A nanobody against a methylated-DNA protein-cysteine methyltransferase

The nanobody covered a surface made of helices and neighboring loops, where aliphatic and aromatic side chains lay among charged ones. The target was the methylated-DNA--[protein]-cysteine S-methyltransferase of Candidatus Acetothermia bacterium, or possibly one domain of it. All structures and outcomes here came from a structural model and are plausible predictions that no experiment has checked.

Target sequence: MPTEGAPILEILRRELNEYFLGQRADFTVPLSLSGPPFFLRVWEELRRIPYGERITYGELASSMGRPGAARAVGQALARNPLPILIPCHRVVGKHGLGGFGPGLHWKKRLLELEQTYREKFSPR

Starting nanobody: DVQLVESGGGLVQPGGSLRLSCAASESIADIFVLAWYRQGPGEQRELVAVIIGDSLPFYADSVKGRFTISRDNAKNMVYLLMSNLRPEDTAVYYCNRDGGGPWGQGTQVTVSS

Structure prediction before any mutation:
């Protein structure tokens, strides 16, 4: 069971800081997610996208067995309660970045950061 | 390299409100995580709120629903709006980016009847 209050928030802050320094690719902070079943499934699939990689909305929809559901996937990404930890920034449109709750300039920077350090965190 | 200077503290009655300000010496536009901490008498410094990116906040359970963190990148400011204050909110409040220092002088908030 996740611990409530300041210790969990400090873990989140620390791990995000490490992530931005290129020192962390995976997060240990406990997550308790709630939402419609389809959103939960999208969010779980997002967590499978490797650090430094990206896919399109359509590719994510297809991987879930729902080809043609790119619009519905986008709605789930817009409702992402924990960007970065649930890596919606790794999903892009065919013709551009798409959206990102914390701000599109941050999406660009996250993708660049992950590209810079991806060999450090790549599977062998 | 960025220095963060806190202000806006004071003495308030229980149930009152205060807005804390944190002025940065340089642009905060490139700082993804900004935070408010507090340290009460005889206590360890604790994280109270974080803001992620431009507008995504998270709060400690003890202040959720009462405190609001925000930032204004154009003014290089971070804010903490505190409402429905309680005696246990009495502390020195600090803003910070990486949780390990350097720390400013902080701003004292005292909630007493």
């Amino acid at each position: 069971m996740p611990t409530e209050g300041a210790p969990i928030l400090e873990i989140l802050r620390r791990e995000l800081n490490e992530y931005f320094l290129g020192q962390r690719a995976d997060f240990t902070v406990p997550l308790s997610l709630s939402g419609p079943p389809f959103f939960l499934r999208v969010w779980e699939e997002l967590r499978r996208i490797p650090y430094g990689e990206r896919i399109t909305y359509g590719e994510l929809a297809s991987s879930m067995g729902r080809p043609g559901a790119a619009r519905a996937v986008g709605q789930a990404l817009a409702r992402n309660p924990l960007p970065i930890l649930i890596p919606c920034h790794r999903v892009v449109g065919k013709h551009g970045l798409g959206g990102f709750g914390p701000g599109l300039h941050w999406k660009k920077r996250l993708l660049e950061l992950e590209q810079t350090y991806r060999e450090k965190f790549s599977p062998r | 390299d960025v220095q963060l200077v806190e202000s806006g503290g004071g003495l308030v009655q229980p149930g009152g409100s205060l807005r804390l300000s944190c002025a940065a010496s340089e642009s905060i536009a490139d700082i993804f995580v900004l935070a408010w901490y507090r340290q009460g008498p005889g206590e360890q410094r604790e994280l109270v709120a974080v803001i992620i990116g431009d507008s995504l906040p998270f709060y400690a359970d003890s202040v959720k629903g009462r405190f609001t963190i925000s930032r204004d990148n154009a003014k290089n400011m971070v804010y903490l709006l505190m409402s429905n204050l309680r005696p246990e909110d009495t502390a020195v409040y600090y803003c910070n980016r990486d949780g390990g220092g350097p720390w400013g002088q902080g701003t004292q908030v005292t909630v007493s009847s």

Numbering runs sequentially along each chain, with no antibody scheme applied. At the start, the nanobody's CDR1 touched the target's L16, F20, I84, W106 and R109, while CDR2 reached across L9, L12, L16, L82, P83, P102 and W106. The framework met the target's L9, E10 and R13, and CDR3 also touched R13. Each variant carried one or more replacements in the nanobody and was compared with the incumbent, the best design up to that point.

The first variant combined D30G in CDR1 with G99K in CDR3, and it scored below the incumbent. D30 had packed against the target's R109 and formed a salt bridge with it, whereas glycine offered only a backbone hydrogen bond. G99 had grazed the target's R13, and the new lysine lay against the target's L21. Losing the charge pair may have mattered, but the replacements were not tested separately.

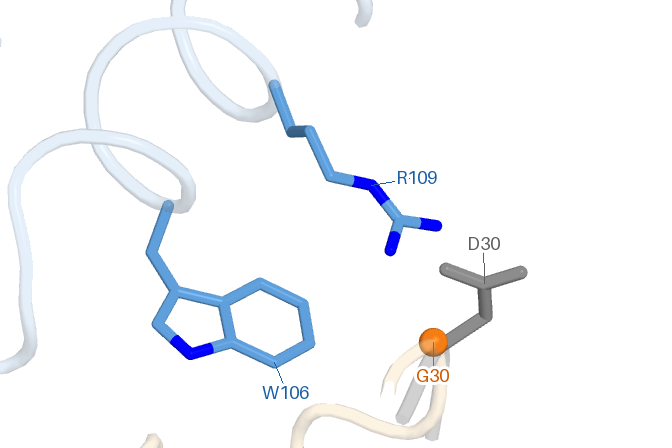
D30G beside the target's W106 and R109, with the old side chain in gray, the new one in orange and the target's residues in blue. Here and below, any dashes link polar atoms that lie close in one sampled model; a bond that most other predictions lack is treated as absent in the text.

Pairing D30M with D54Y in CDR2 gave a large predicted loss. The model could not place this variant reliably, so only the old contacts offered clues. Methionine could not keep the salt bridge to the target's R109, and tyrosine added bulk where D54 had hydrogen-bonded to the target's W106 and, through the backbone, P102. Either could have been responsible.

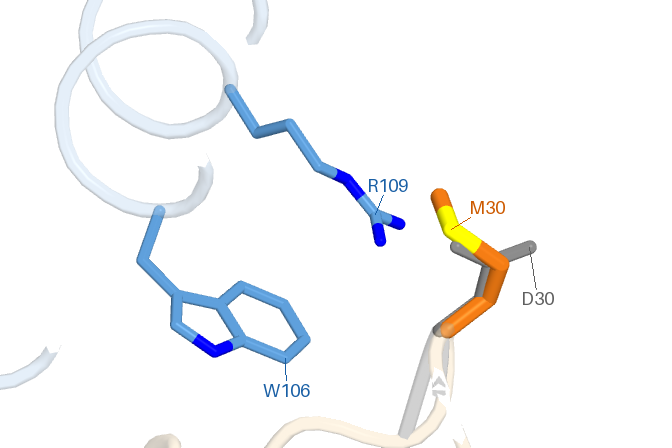
D30M laid onto the earlier design's pose, with the target's W106 and R109.

G53D, in CDR2, scored far below the incumbent. The glycine had only brushed the target's P102 and W106, and the aspartate variant had no dependable pose. A carboxylate is costly to remove from water, and these largely nonpolar neighbors probably offered little in return.

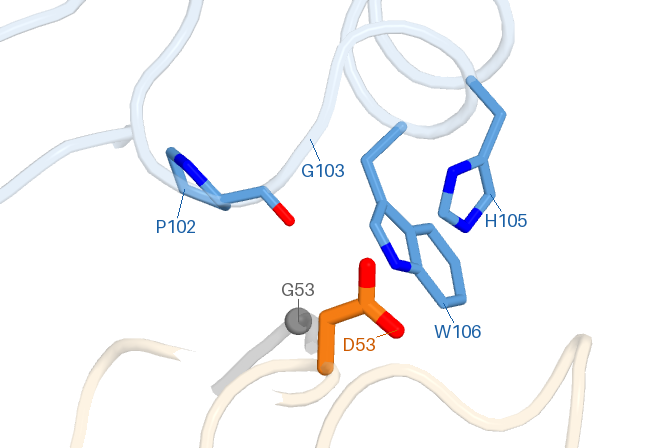
G53D laid onto the earlier design's pose, near the target's P102, G103, H105 and W106.

At the same position, G53A was predicted to be harmless, though no better. Its methyl group rested on the target's W106. The nanobody's D54 also began to pack on W106, and its V33 reached the target's F20. There was apparently room for a small nonpolar group, but the added contacts brought no clear benefit.

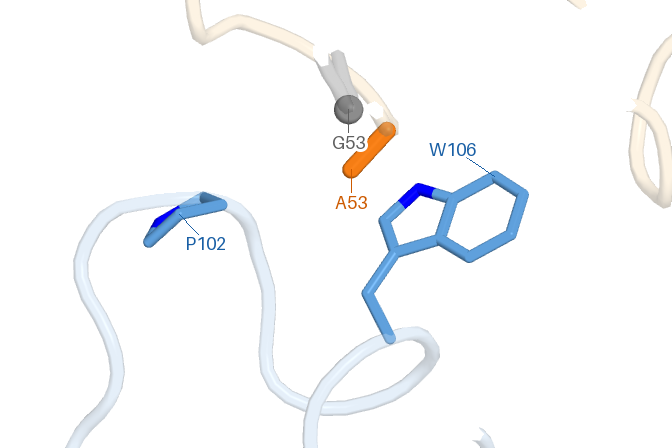
G53A with the target's P102 and W106.

I31L, in CDR1, scored level with the incumbent. The isoleucine had made glancing contact with the target's W106, and the leucine made no lasting contact, although the nanobody's F58 picked up the target's L9. This side chain seemed peripheral to the interface.

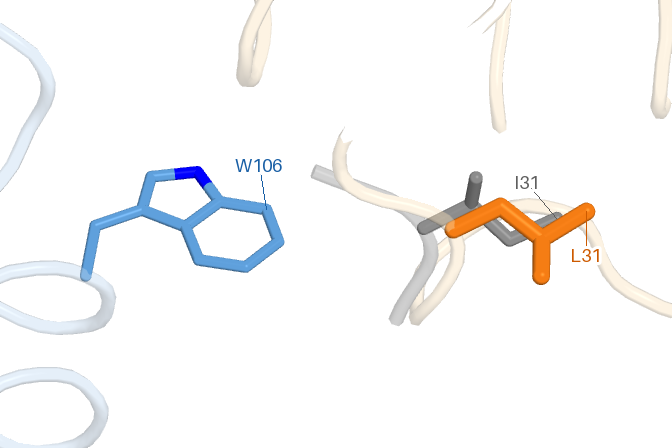
I31L near the target's W106.

Together, I31T and V33K in CDR1 were predicted to be very harmful. No trustworthy pose emerged. Since I31 had hardly touched the target, suspicion fell on the lysine, which put a positive charge where valine had packed against the target's L16, not far from its R13. The pairing left that inference unconfirmed.

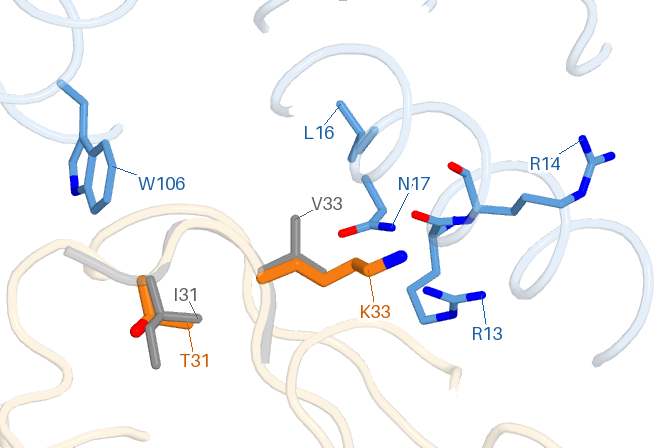
V33K and I31T laid onto the earlier design's pose, with the target's R13, R14, L16, N17 and W106.

D98E, in CDR3, brought a predicted loss. The aspartate had been linked to the target's R13 by a backbone hydrogen bond. With glutamate the nanobody shifted, the longer side chain lay on the target's F20, and the nanobody's D54 lost its hydrogen bond to the target's W106. Keeping the charge was not enough, perhaps because the extra length did not fit the original arrangement.

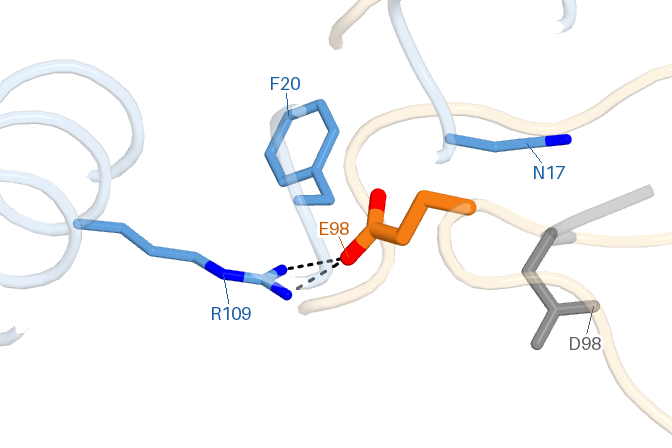
D98E with the old binder laid onto the new pose, showing the target's N17, F20 and R109.

With D98Y, the design scored far below the incumbent. It could not be positioned with confidence, so the fate of the hydrogen bond to the target's R13 was unknown. Both larger residues had now fared worse than aspartate, suggesting limited room here.

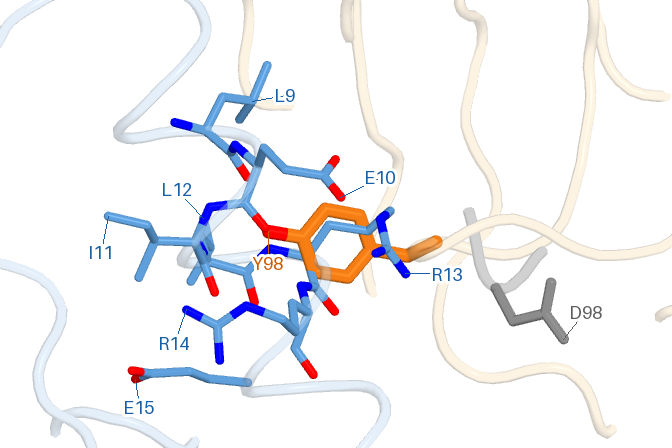
D98Y laid onto the earlier design's pose, beside the target's L9 through E15.

G53L scored above the incumbent and took its place. Where glycine had made only slight contact, leucine packed among the target's F20, I84, P102 and W106. The nanobody's V33 and I52 gained contact with F20, while its F32 left the target's I84 and met R109. Leucine probably filled a hydrophobic hollow that alanine was too small to span and aspartate too polar to suit.

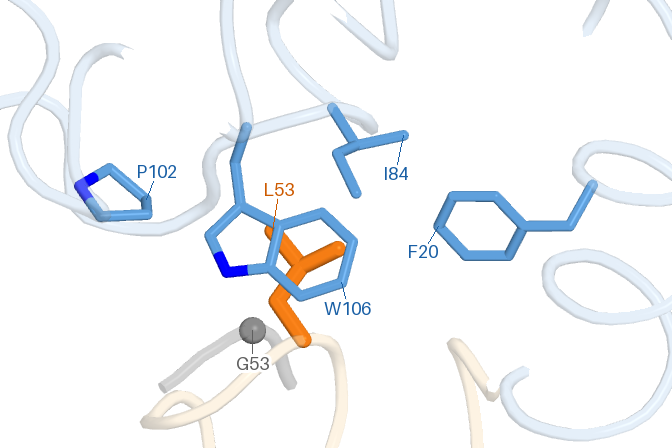
G53L with the target's F20, I84, P102 and W106.

Adding F32Y in CDR1 and L56M in CDR2 produced a predicted gain, and both were carried forward. Tyrosine kept the phenylalanine's packing on the target's F20, W106 and R109 and added a hydrogen bond to R109. Methionine stayed on the target's P83 but lacked the leucine's contact with P102. This comparison could not divide the credit.

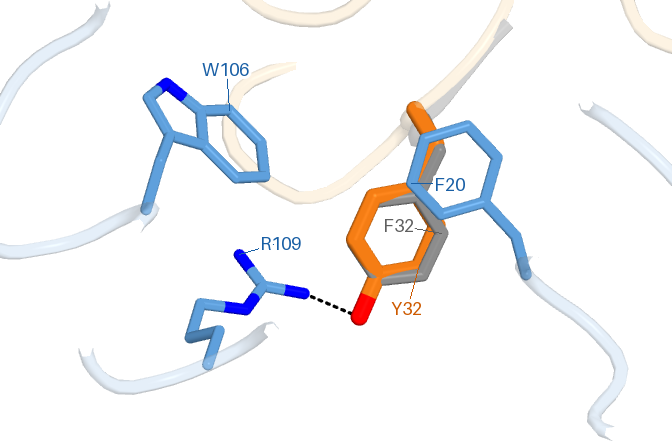
F32Y with the target's F20, W106 and R109.

The reversion L53G was predicted to be strongly harmful. Leucine's packing gave way to a faint touch on the target's W106. The nanobody's V33 and I52 came off the target's F20, and its D54 stopped packing on W106. Contacts gained with the target's E10, L16 and I84 did not compensate, which suggested that the leucine also supported its neighbors.

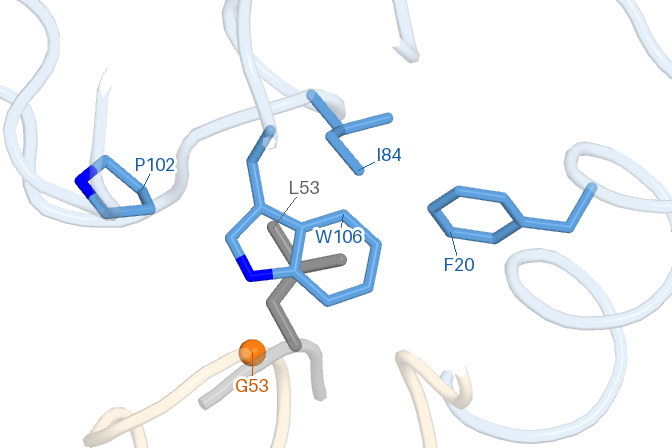
L53G with the target's F20, I84, P102 and W106.

Y32D combined with L53G also scored far below the incumbent. The model found no convincing pose once both the ring and the leucine had been removed from the target's F20 and W106. Aspartate might in principle have paired with the target's R109, but there was no sign of a rescue. Because L53G alone had caused a large predicted loss, the effect of Y32D remained unclear.

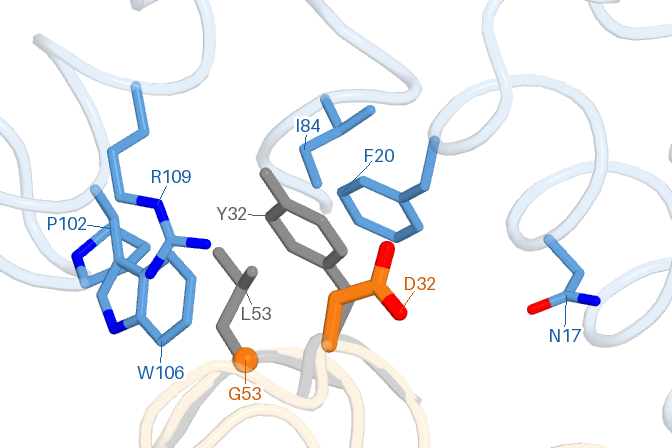
Y32D and L53G laid onto the earlier design's pose, with the target's N17, F20, I84, P102, W106 and R109.

A variant with I31N and L53I scored about even and was not kept. Asparagine made no steady contact, while isoleucine held the target's F20, I84 and W106 but not P102. The pose moved: the nanobody's D30 lost its salt bridge to the target's R109, its Y32 traded the target's W106 for L16 and N17, and its V33 reached the target's L12. Another bulky aliphatic residue thus seemed acceptable at position 53, and the salt bridge was dispensable in this pose.

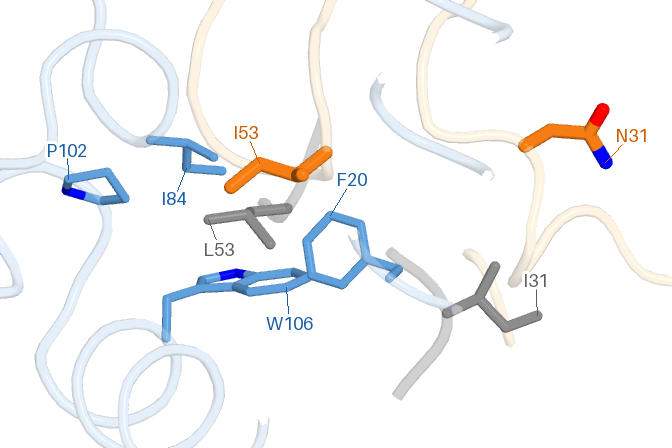
L53I and I31N, with the target's F20, I84, P102 and W106.

V33I was predicted to be helpful and became the incumbent. In the preceding incumbent, valine had packed only on the target's F20, whereas isoleucine also reached L16 and N17. Its extra carbon probably closed a gap against the helix while preserving valine's branched, nonpolar character.

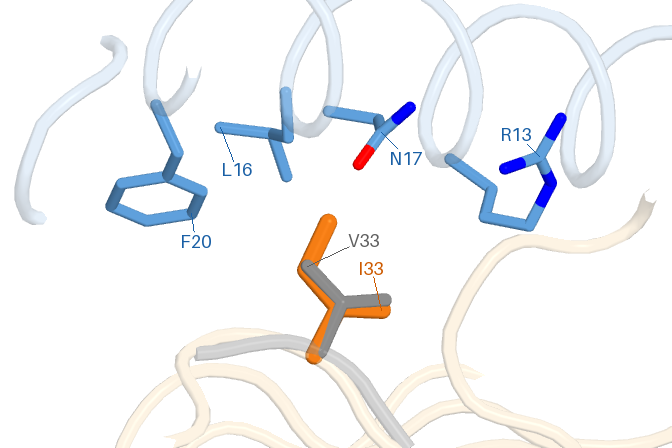
V33I with the target's R13, L16, N17 and F20.

M56A scored below the incumbent. Methionine had rested on the target's P83, which alanine scarcely reached. The nanobody's L53 gained the target's F100, but its Y32 stopped packing on the target's R109 and its D30 lost a backbone hydrogen bond to that arginine. A long side chain on the proline may have steadied the wider interface.

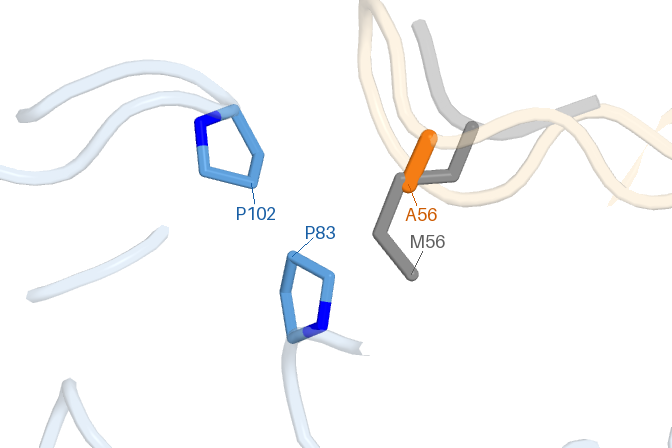
M56A with the target's P83 and P102.

Y32F made no appreciable predicted difference, so tyrosine stayed. Phenylalanine preserved the packing on the target's F20, W106 and R109 and gave up only the hydrogen bond to R109. The ring therefore seemed to matter more than the hydroxyl. That hinted at a role for L56M in the earlier paired gain, although it was never tried alone.

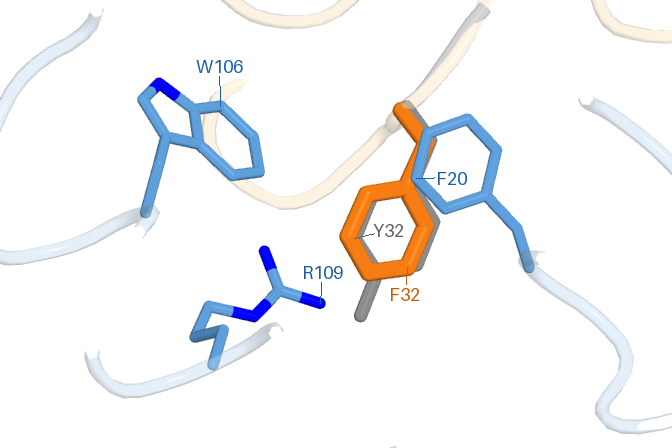
Y32F with the target's F20, W106 and R109.

The best design overall carried F32Y, V33I, G53L and L56M. It scored far above the starting nanobody, and its interface was predicted with confidence.

Final nanobody: DVQLVESGGGLVQPGGSLRLSCAASESIADIYILAWYRQGPGEQRELVAVIILDSMPFYADSVKGRFTISRDNAKNMVYLLMSNLRPEDTAVYYCNRDGGGPWGQGTQVTVSS

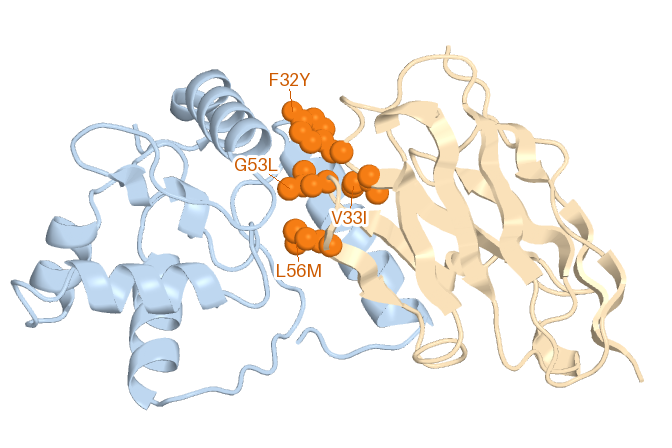
The whole final complex, with the target in pale blue, the binder in pale orange and the side chains that differ from the start as orange spheres.

Against this target, the predictions favored well-fitted nonpolar packing around its F20 and W106. The binder did best with a bulky aliphatic residue at 53 reaching those residues and the target's I84, an aromatic ring at 32, isoleucine at 33 against the target's L16, N17 and F20, and methionine at 56 on the target's P83. Around this core, the favored design retained D30 at the target's R109, D54 at its H105 and W106, and D98 at its R13, though only D98 was tested alone. Position 31 appeared tolerant. The predictions argued against glycine or aspartate at 53, alanine at 56, larger residues at 98 and, less certainly, lysine at 33.